# Mutating a minibinder against a plasmid stabilization system protein

The target is a plasmid stabilization system protein from Cyclobacteriaceae.

Target sequence: MDYEVIWTDRAFRSFEEICDYLFNFFGEKELEKFINRANSLIETIALDPRIFKKLEGREHVHHGFLHQNTTLFYKVNENEKRVYLLLFWDNRQNPFRLGLEIN

Starting binder sequence: NARKILREMFFEIFKEDNPDLTDEEAERIIKKIFKKGKSAAEPFRLLIEVMQKLRSGKDDLEDIDKFLDQ

Computed backbone of the complex, before any changes:
Amino acid sequence: MDYEVIWTDRAFRSFEEICDYLFNFFGEKELEKFINRANSLIETIALDPRIFKKLEGREHVHHGFLHQNTTLFYKVNENEKRVYLLLFWDNRQNPFRLGLEIN
Amino acid sequence: NARKILREMFFEIFKEDNPDLTDEEAERIIKKIFKKGKSAAEPFRLLIEVMQKLRSGKDDLEDIDKFLDQ
């Protein structure tokens, strides 16, 4: 049985921002690539959330790569069988907006 | 226009994950997802949740329709 995927508000907002950015600045094709990769990555994480490495210094926080430019940060609750999506980050966005939003 | 592209992509993703559904059944579900959610993230979140519910075997299409109508 797959882990239940729970979206945090930060994951929701960051996903929105990336979709808007990619469509407005790179067009339909890049948005489509992002969506397909996000779907595949989330499916993989829901099946086996430990497949991607942990973030150093952050217990239970992992990250996986959608594409060389895009990263998804998430955490795992094994007791609940849940994966919490924390943040989508894309290098093509304004890097000064990121800060350390995953704290 | 972005929503039209996303709707087509979500349909293809959904059908690939649920090959036994008819095109009419899949289109109905995708239509409800896009009526319920605005922008890009909410319909995508709903798509992921609906696919997980169907994969679990605990929900049938009637349960999905009720979930989306809430």

Every structure and every effect on binding here comes from computational prediction rather than measurement.

## Round 1: I5→M and A40→K

Problem. The parent, meaning the best design so far, is the starting binder. Its I5, in helix 1, lies against target F23 and E28. Its A40, in helix 3, touches target C19 and makes a backbone hydrogen bond to E16. What do I5→M and A40→K do?

Solution. Predicted binding is greatly reduced, and the variant cannot be placed reliably. Lysine may crowd a spot suited to alanine, but either mutation could be responsible.

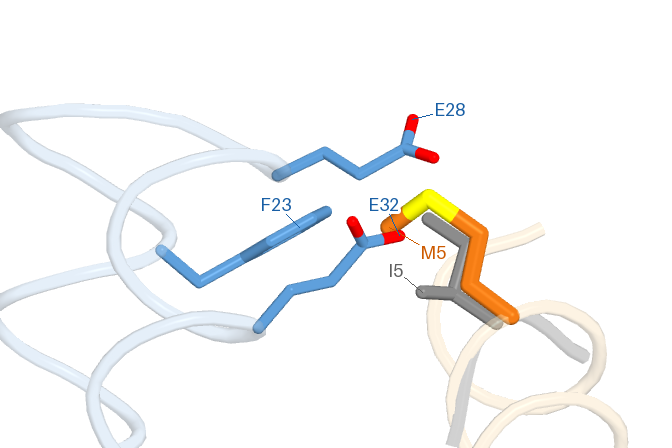
I5→M, laid onto the parent's pose near target F23, E28 and E32, with the old side chain gray, the new one orange and target residues blue. In every panel, a dashed line is a polar contact in that particular model; the text goes by what most predictions agree on, which may be fewer bonds.

## Round 2: M9→Y and K58→Q

Problem. Binder M9 rests on target E32 and I35, while K58, in a loop, only grazes target M1. How do M9→Y and K58→Q fare?

Solution. The variant ranks far worse, with no dependable binding arrangement. A rigid ring may fit poorly where methionine can bend, though the lost charge at 58 is not tested separately.

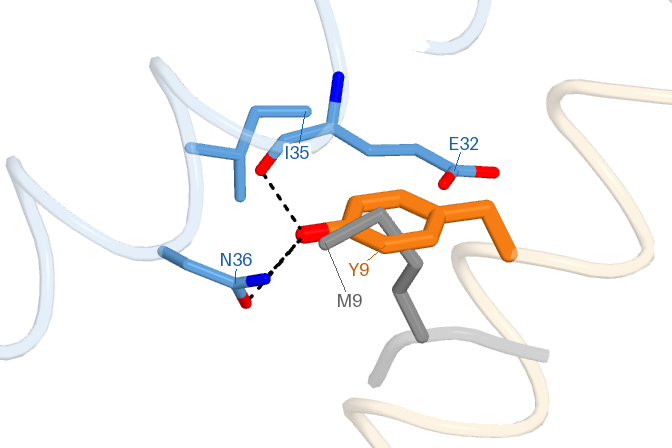
M9→Y beside target E32, I35 and N36.

## Round 3: F10→R and F44→Y

Problem. Binder F10 touches target I35, and binder F44 nestles among target W7, F15, A38, N39 and I42. What follows from F10→R and F44→Y?

Solution. The design is predicted to bind far more weakly, and its position is uncertain. Both mutations bring polar groups to largely hydrophobic contacts, so either could be costly.

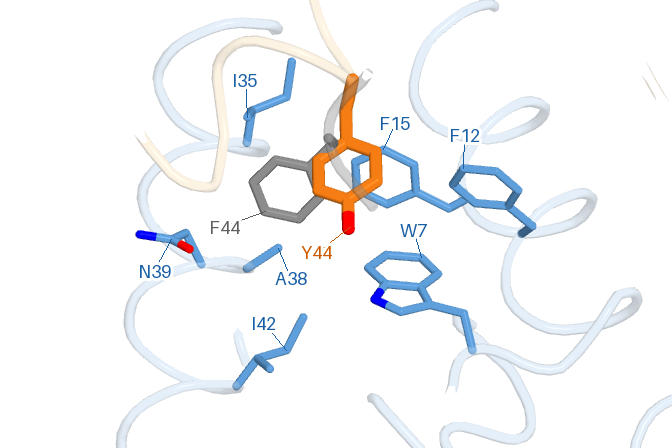
F44→Y among target W7, F12, F15, I35, A38, N39 and I42.

## Round 4: R45→F

Problem. Binder R45, in helix 3, lies against the ring of target W7. How does R45→F alone compare?

Solution. It ranks far worse and yields no trustworthy complex. Arginine offers a long, flexible stem and a flat, charged tip that can stack on tryptophan, a combination phenylalanine apparently cannot replace.

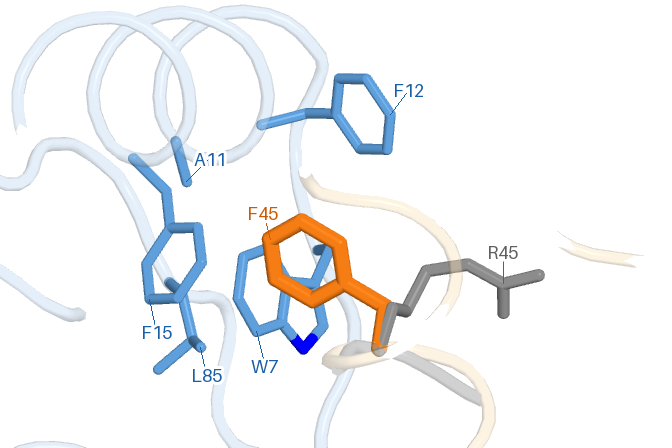
R45→F, laid onto the parent's pose near target W7, F12 and F15.

## Round 5: A41→L and R45→S

Problem. Binder A41 sits against target F12, F15 and E16, with a backbone hydrogen bond to E16, and R45 covers target W7. What happens with A41→L and R45→S?

Solution. Predicted binding falls sharply, leaving the placement unresolved. Leucine may be too large for its space, and serine too short to cover W7.

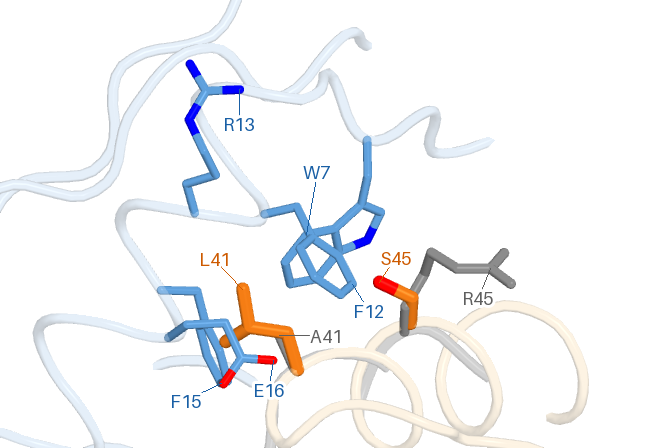
A41→L and R45→S, laid onto the parent's pose near target W7, F12, F15 and E16.

## Round 6: A2→S and A40→N

Problem. Binder A2 touches target F23, while binder A40 meets target C19 and E16. What is the effect of A2→S and A40→N?

Solution. The pair ranks far worse, and no convincing complex emerges. Both mutations make small nonpolar contacts polar, and both residues favor helices less than alanine does. Either effect could contribute.

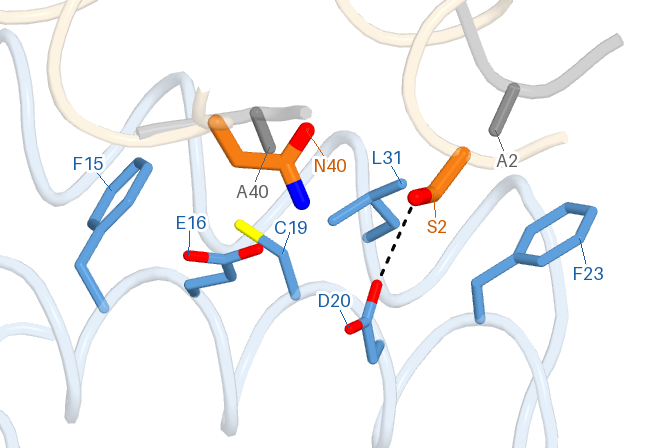
A2→S and A40→N near target E16, C19 and F23.

## Round 7: F10→M and I13→V

Problem. Along binder helix 1, F10 contacts target I35 and I13 contacts target N39. Where do F10→M and I13→V leave the design?

Solution. Predicted binding is greatly reduced, with no reliable fit. Both replacements are hydrophobic but smaller, suggesting that volume matters at one or both sites.

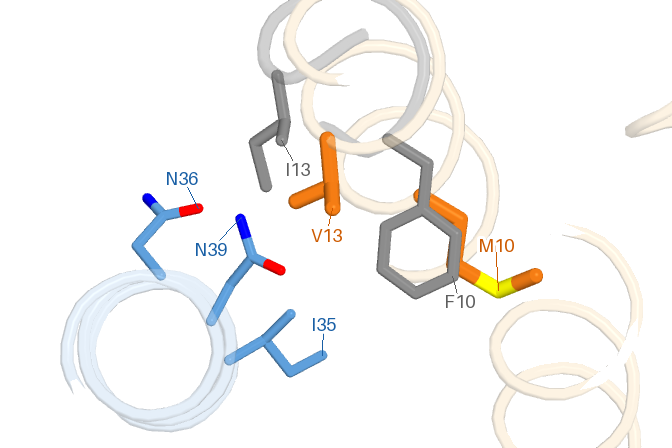
F10→M and I13→V facing target I35, N36 and N39.

## Round 8: F44→I and R45→K

Problem. Binder F44 occupies the patch around target W7, F15 and I42, and R45 also touches W7. What comes of F44→I and R45→K?

Solution. The variant ranks far worse, and its docking is uncertain. Hydrophobicity at 44 and positive charge at 45 both survive, so the loss of a flat ring or of arginine's flat tip may be the trouble.

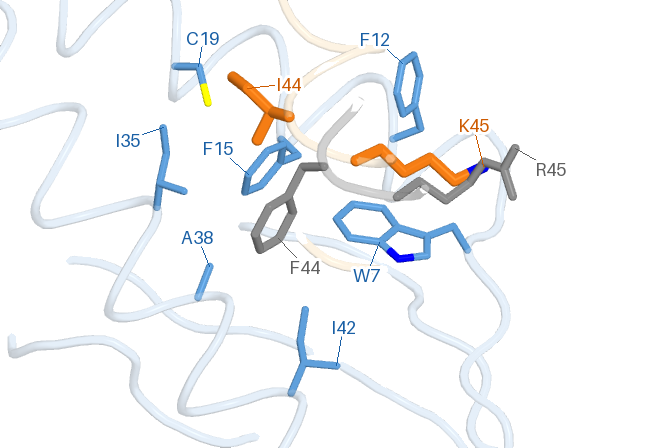
F44→I and R45→K near target W7, F12, F15 and I42.

## Round 9: L6→I

Problem. Binder L6, in helix 1, presses against target L31 and I35. What does its isomer do, in L6→I?

Solution. This variant is predicted to bind much more weakly and has no dependable placement. Isoleucine branches closer to the backbone, which may disturb the helix or its packing in this parent.

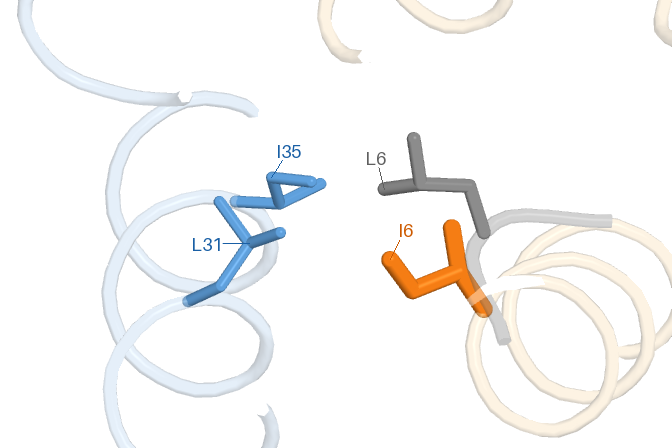
L6→I opposite target L31 and I35.

## Round 10: M51→Q

Problem. Binder M51, in helix 3, only brushes target N39. What does M51→Q do?

Solution. Predicted binding is greatly improved, and Q51 is carried forward in a new parent. Its amide forms a hydrogen bond with N39, probably suiting this polar residue better than methionine does. Elsewhere, binder I13 gains contact with target N36, R45 with F12, and I48 with N39, while binder A41 loses target F15 and F44 loses I42.

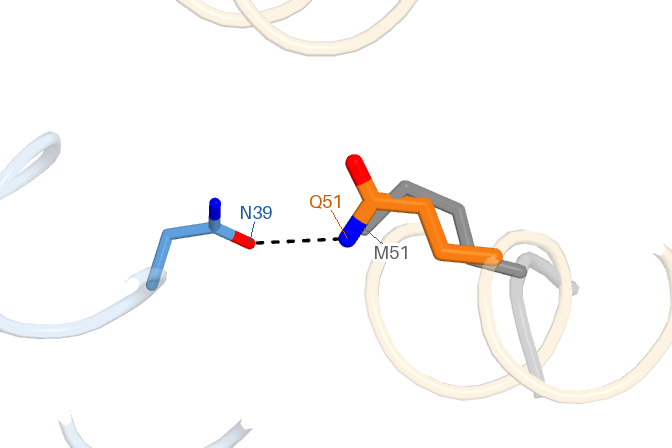
M51→Q beside target N39.

## Round 11: L6→I and M9→L

Problem. In the Q51 parent, L6 touches target L31 and I35, and M9 touches target L31, E32 and I35. How do L6→I and M9→L compare?

Solution. The pair ranks worse. I6 keeps the same partners, L9 keeps E32 and I35 but loses L31, and binder F44 regains target I42. These small shifts do not clearly explain the decline.

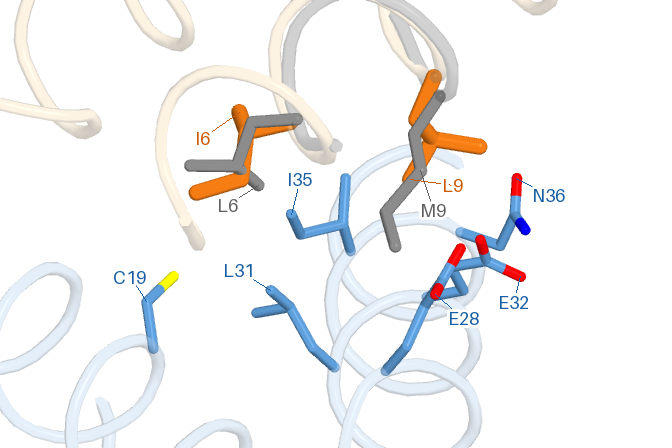
L6→I and M9→L near target L31, E32 and I35.

## Round 12: A41→N

Problem. Binder A41 now touches target F12 and E16 and retains its backbone hydrogen bond to E16. What happens with A41→N?

Solution. Predicted binding drops steeply, and the complex becomes uncertain. Like leucine in round 5, asparagine is larger than alanine, suggesting that the helix approaches the target too closely here for extra bulk.

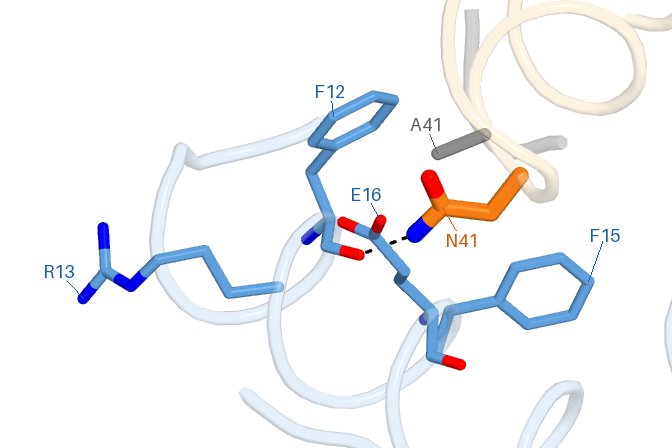
A41→N near target F12, F15 and E16.

## Round 13: M9→L and P43→R

Problem. Binder M9 lies against target L31, E32 and I35, whereas P43, in helix 3, has no persistent target contact. What do M9→L and P43→R bring?

Solution. The design is predicted to bind more tightly, and both mutations join Q51 in the new parent. L9 touches target E32, I35 and N36, while R43 has no lasting partner. Binder N1 and A2 gain backbone hydrogen bonds to target E28, and I5 trades target F23 for E32. Binder I13 loses target N36, and A40 loses its hydrogen bond to E16.

Removing proline may steady helix 3, and leucine may reseat helix 1, but neither mutation is tested alone.

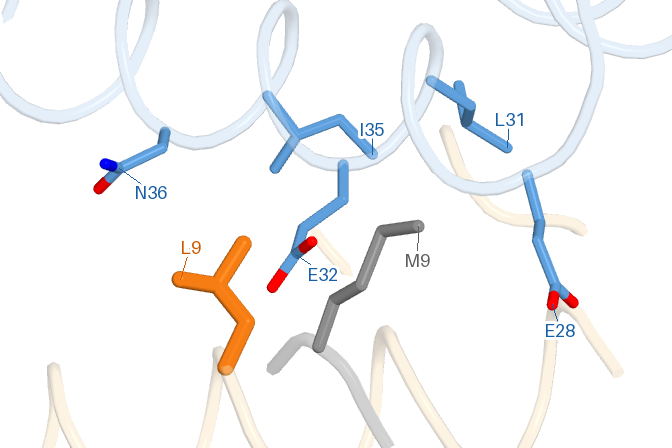
M9→L near target L31, E32, I35 and N36.

## Round 14: R3→N and I48→N

Problem. Binder R3, in helix 1, has no regular target partner, and I48, in helix 3, skims target W7 and N39. What follows from R3→N and I48→N?

Solution. Predicted binding is reduced. Binder N3 grazes target E28, and N48 grazes target V5, W7 and I42. The hydrogen bonds from binder N1 and A2 to E28 disappear, as does F10's contact with target I35. Asparagine may unsettle helix 1 or suit the nonpolar surroundings of 48 poorly.

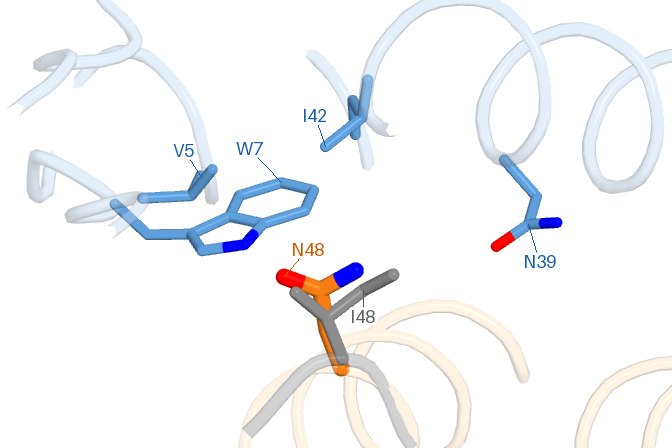
I48→N near target V5, W7, N39 and I42.

## Round 15: L6→I and R45→F

Problem. Binder L6 now meets target L31, E32 and I35, and R45 spans target W7 and F12. How do L6→I and R45→F fare in this parent?

Solution. The variant ranks far worse and cannot be positioned with confidence. This agrees with round 4, where R45→F is damaging alone, though I6 may contribute.

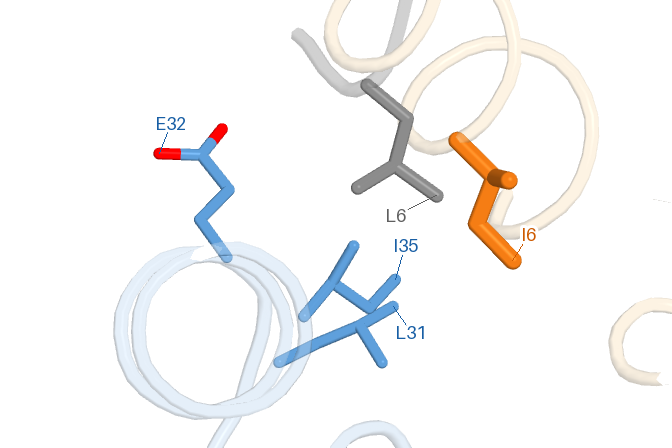
L6→I against target L31, E32 and I35.

## Round 16: I5→L and L6→I

Problem. Binder I5 touches target E28, K29 and E32, and L6 touches target L31, E32 and I35. What results from I5→L and L6→I?

Solution. Predicted binding is essentially unchanged, and the parent stays. L5 keeps E28 and E32, drops K29 and adds a backbone hydrogen bond to E28. I6 keeps leucine's partners, while binder F10 loses target I35. The cost of I6 seems to depend on context: L5 may offset it, or this parent may tolerate it better.

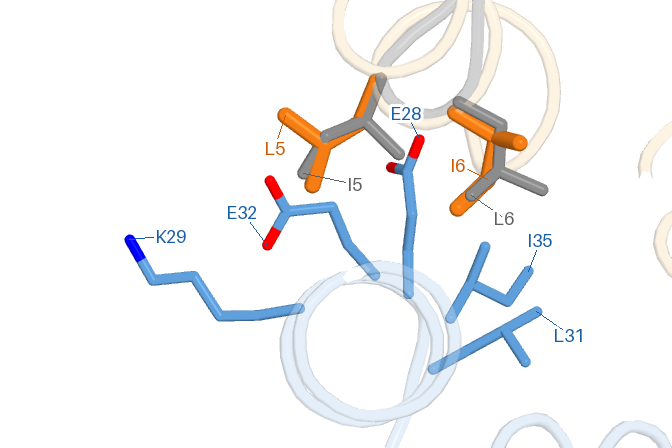
I5→L and L6→I near target E28, K29, L31, E32 and I35.

## Round 17: E42→R and R45→E

Problem. Binder E42 rests on target F12, and R45 on target W7 and F12. What happens when the charges swap, with E42→R and R45→E?

Solution. Much weaker binding is predicted, with no credible arrangement of the chains. Glutamate is probably a poor substitute for arginine against aromatic rings, although R42 may share the responsibility.

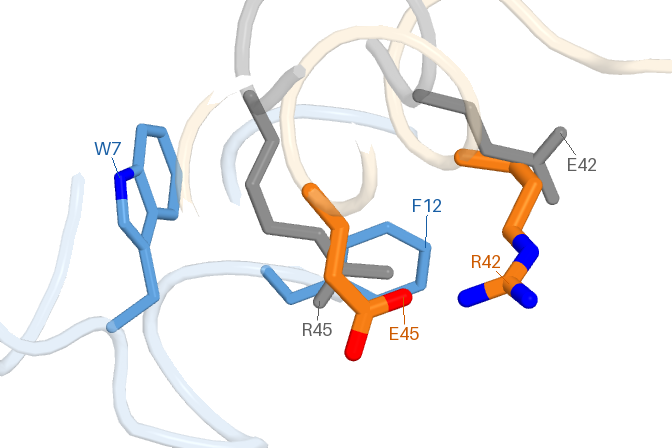
E42→R and R45→E beside target W7 and F12.

## Round 18: I5→A

Problem. Binder I5 lies along target E28, K29 and E32. What does I5→A do?

Solution. It ranks worse. A5 makes only faint contact with E28 and E32. Binder L6 gains a backbone hydrogen bond to E28, but N1 and A2 lose theirs, and A2 leaves target F23. A larger side chain probably holds this end of the helix in place by resting on the carbon stems of the charged target residues.

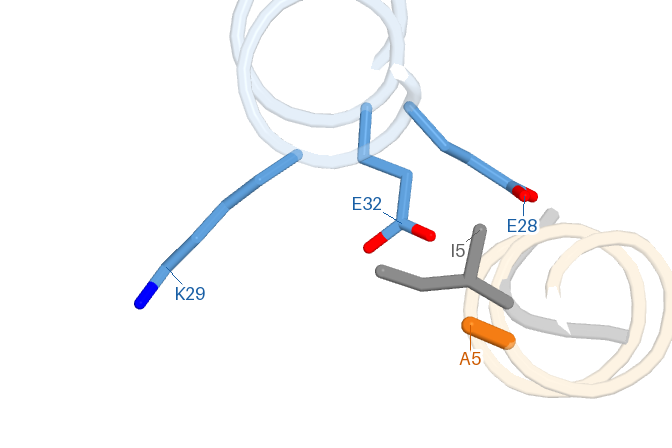
I5→A near target E28, K29 and E32.

## Round 19: L6→Y and F10→W

Problem. Binder L6 contacts target L31, E32 and I35, and F10 also contacts I35. How do L6→Y and F10→W perform?

Solution. Predicted binding is greatly reduced, and no reliable complex results. One or both larger side chains may overfill the space between the helices.

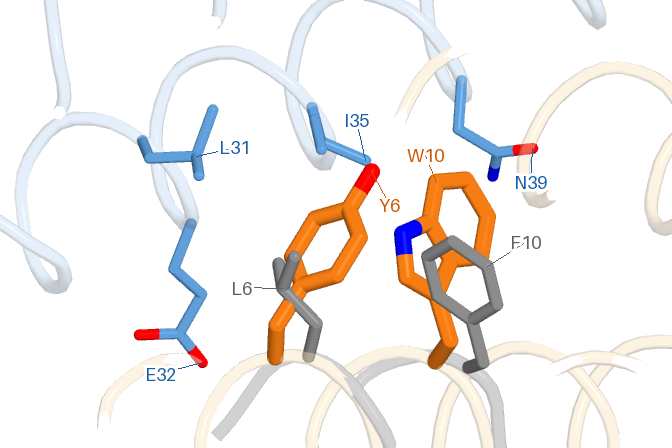
L6→Y and F10→W, laid onto the parent's pose near target L31, E32, I35 and N39.

## What this target wants from a binder

The best design is the round 13 parent, carrying M9→L, P43→R and M51→Q. It ranks far better than the start, and its predicted interface is confident.

Final binder sequence: NARKILRELFFEIFKEDNPDLTDEEAERIIKKIFKKGKSAAERFRLLIEVQQKLRSGKDDLEDIDKFLDQ

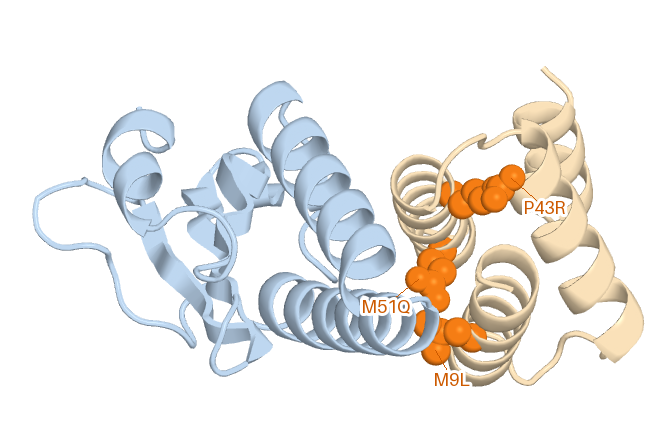
The final complex, with the target pale blue, the binder pale orange and the side chains that differ from the start as orange spheres.

On binder helix 1, the predictions favor hydrophobic side chains of fitting size: isoleucine at 5, leucine at 6 and 9, phenylalanine at 10 and isoleucine at 13. These follow the target helix from E28 to N39, with much of the packing around I35. Binder N1 and A2 add backbone hydrogen bonds to E28.

On helix 3, the predictions favor a small alanine at 41 against target F12, F15 and E16, phenylalanine at 44 in the hydrophobic patch around W7, F15 and I42, and arginine at 45 over W7 and F12. Glutamine at 51 gives the large predicted gain, although its hydrogen bond to target N39 is not among the final design's main contacts. Binder Q52 hydrogen-bonds to the backbone of target V5, and R55 forms a salt bridge with target D2; neither is tested by mutation.

The predictions argue against enlarging binder A41, shrinking I5 to alanine or replacing R45. With less certainty, because those mutations come in pairs, they also disfavor changing A40, F10 or F44 and putting aromatic rings at 6 or 9.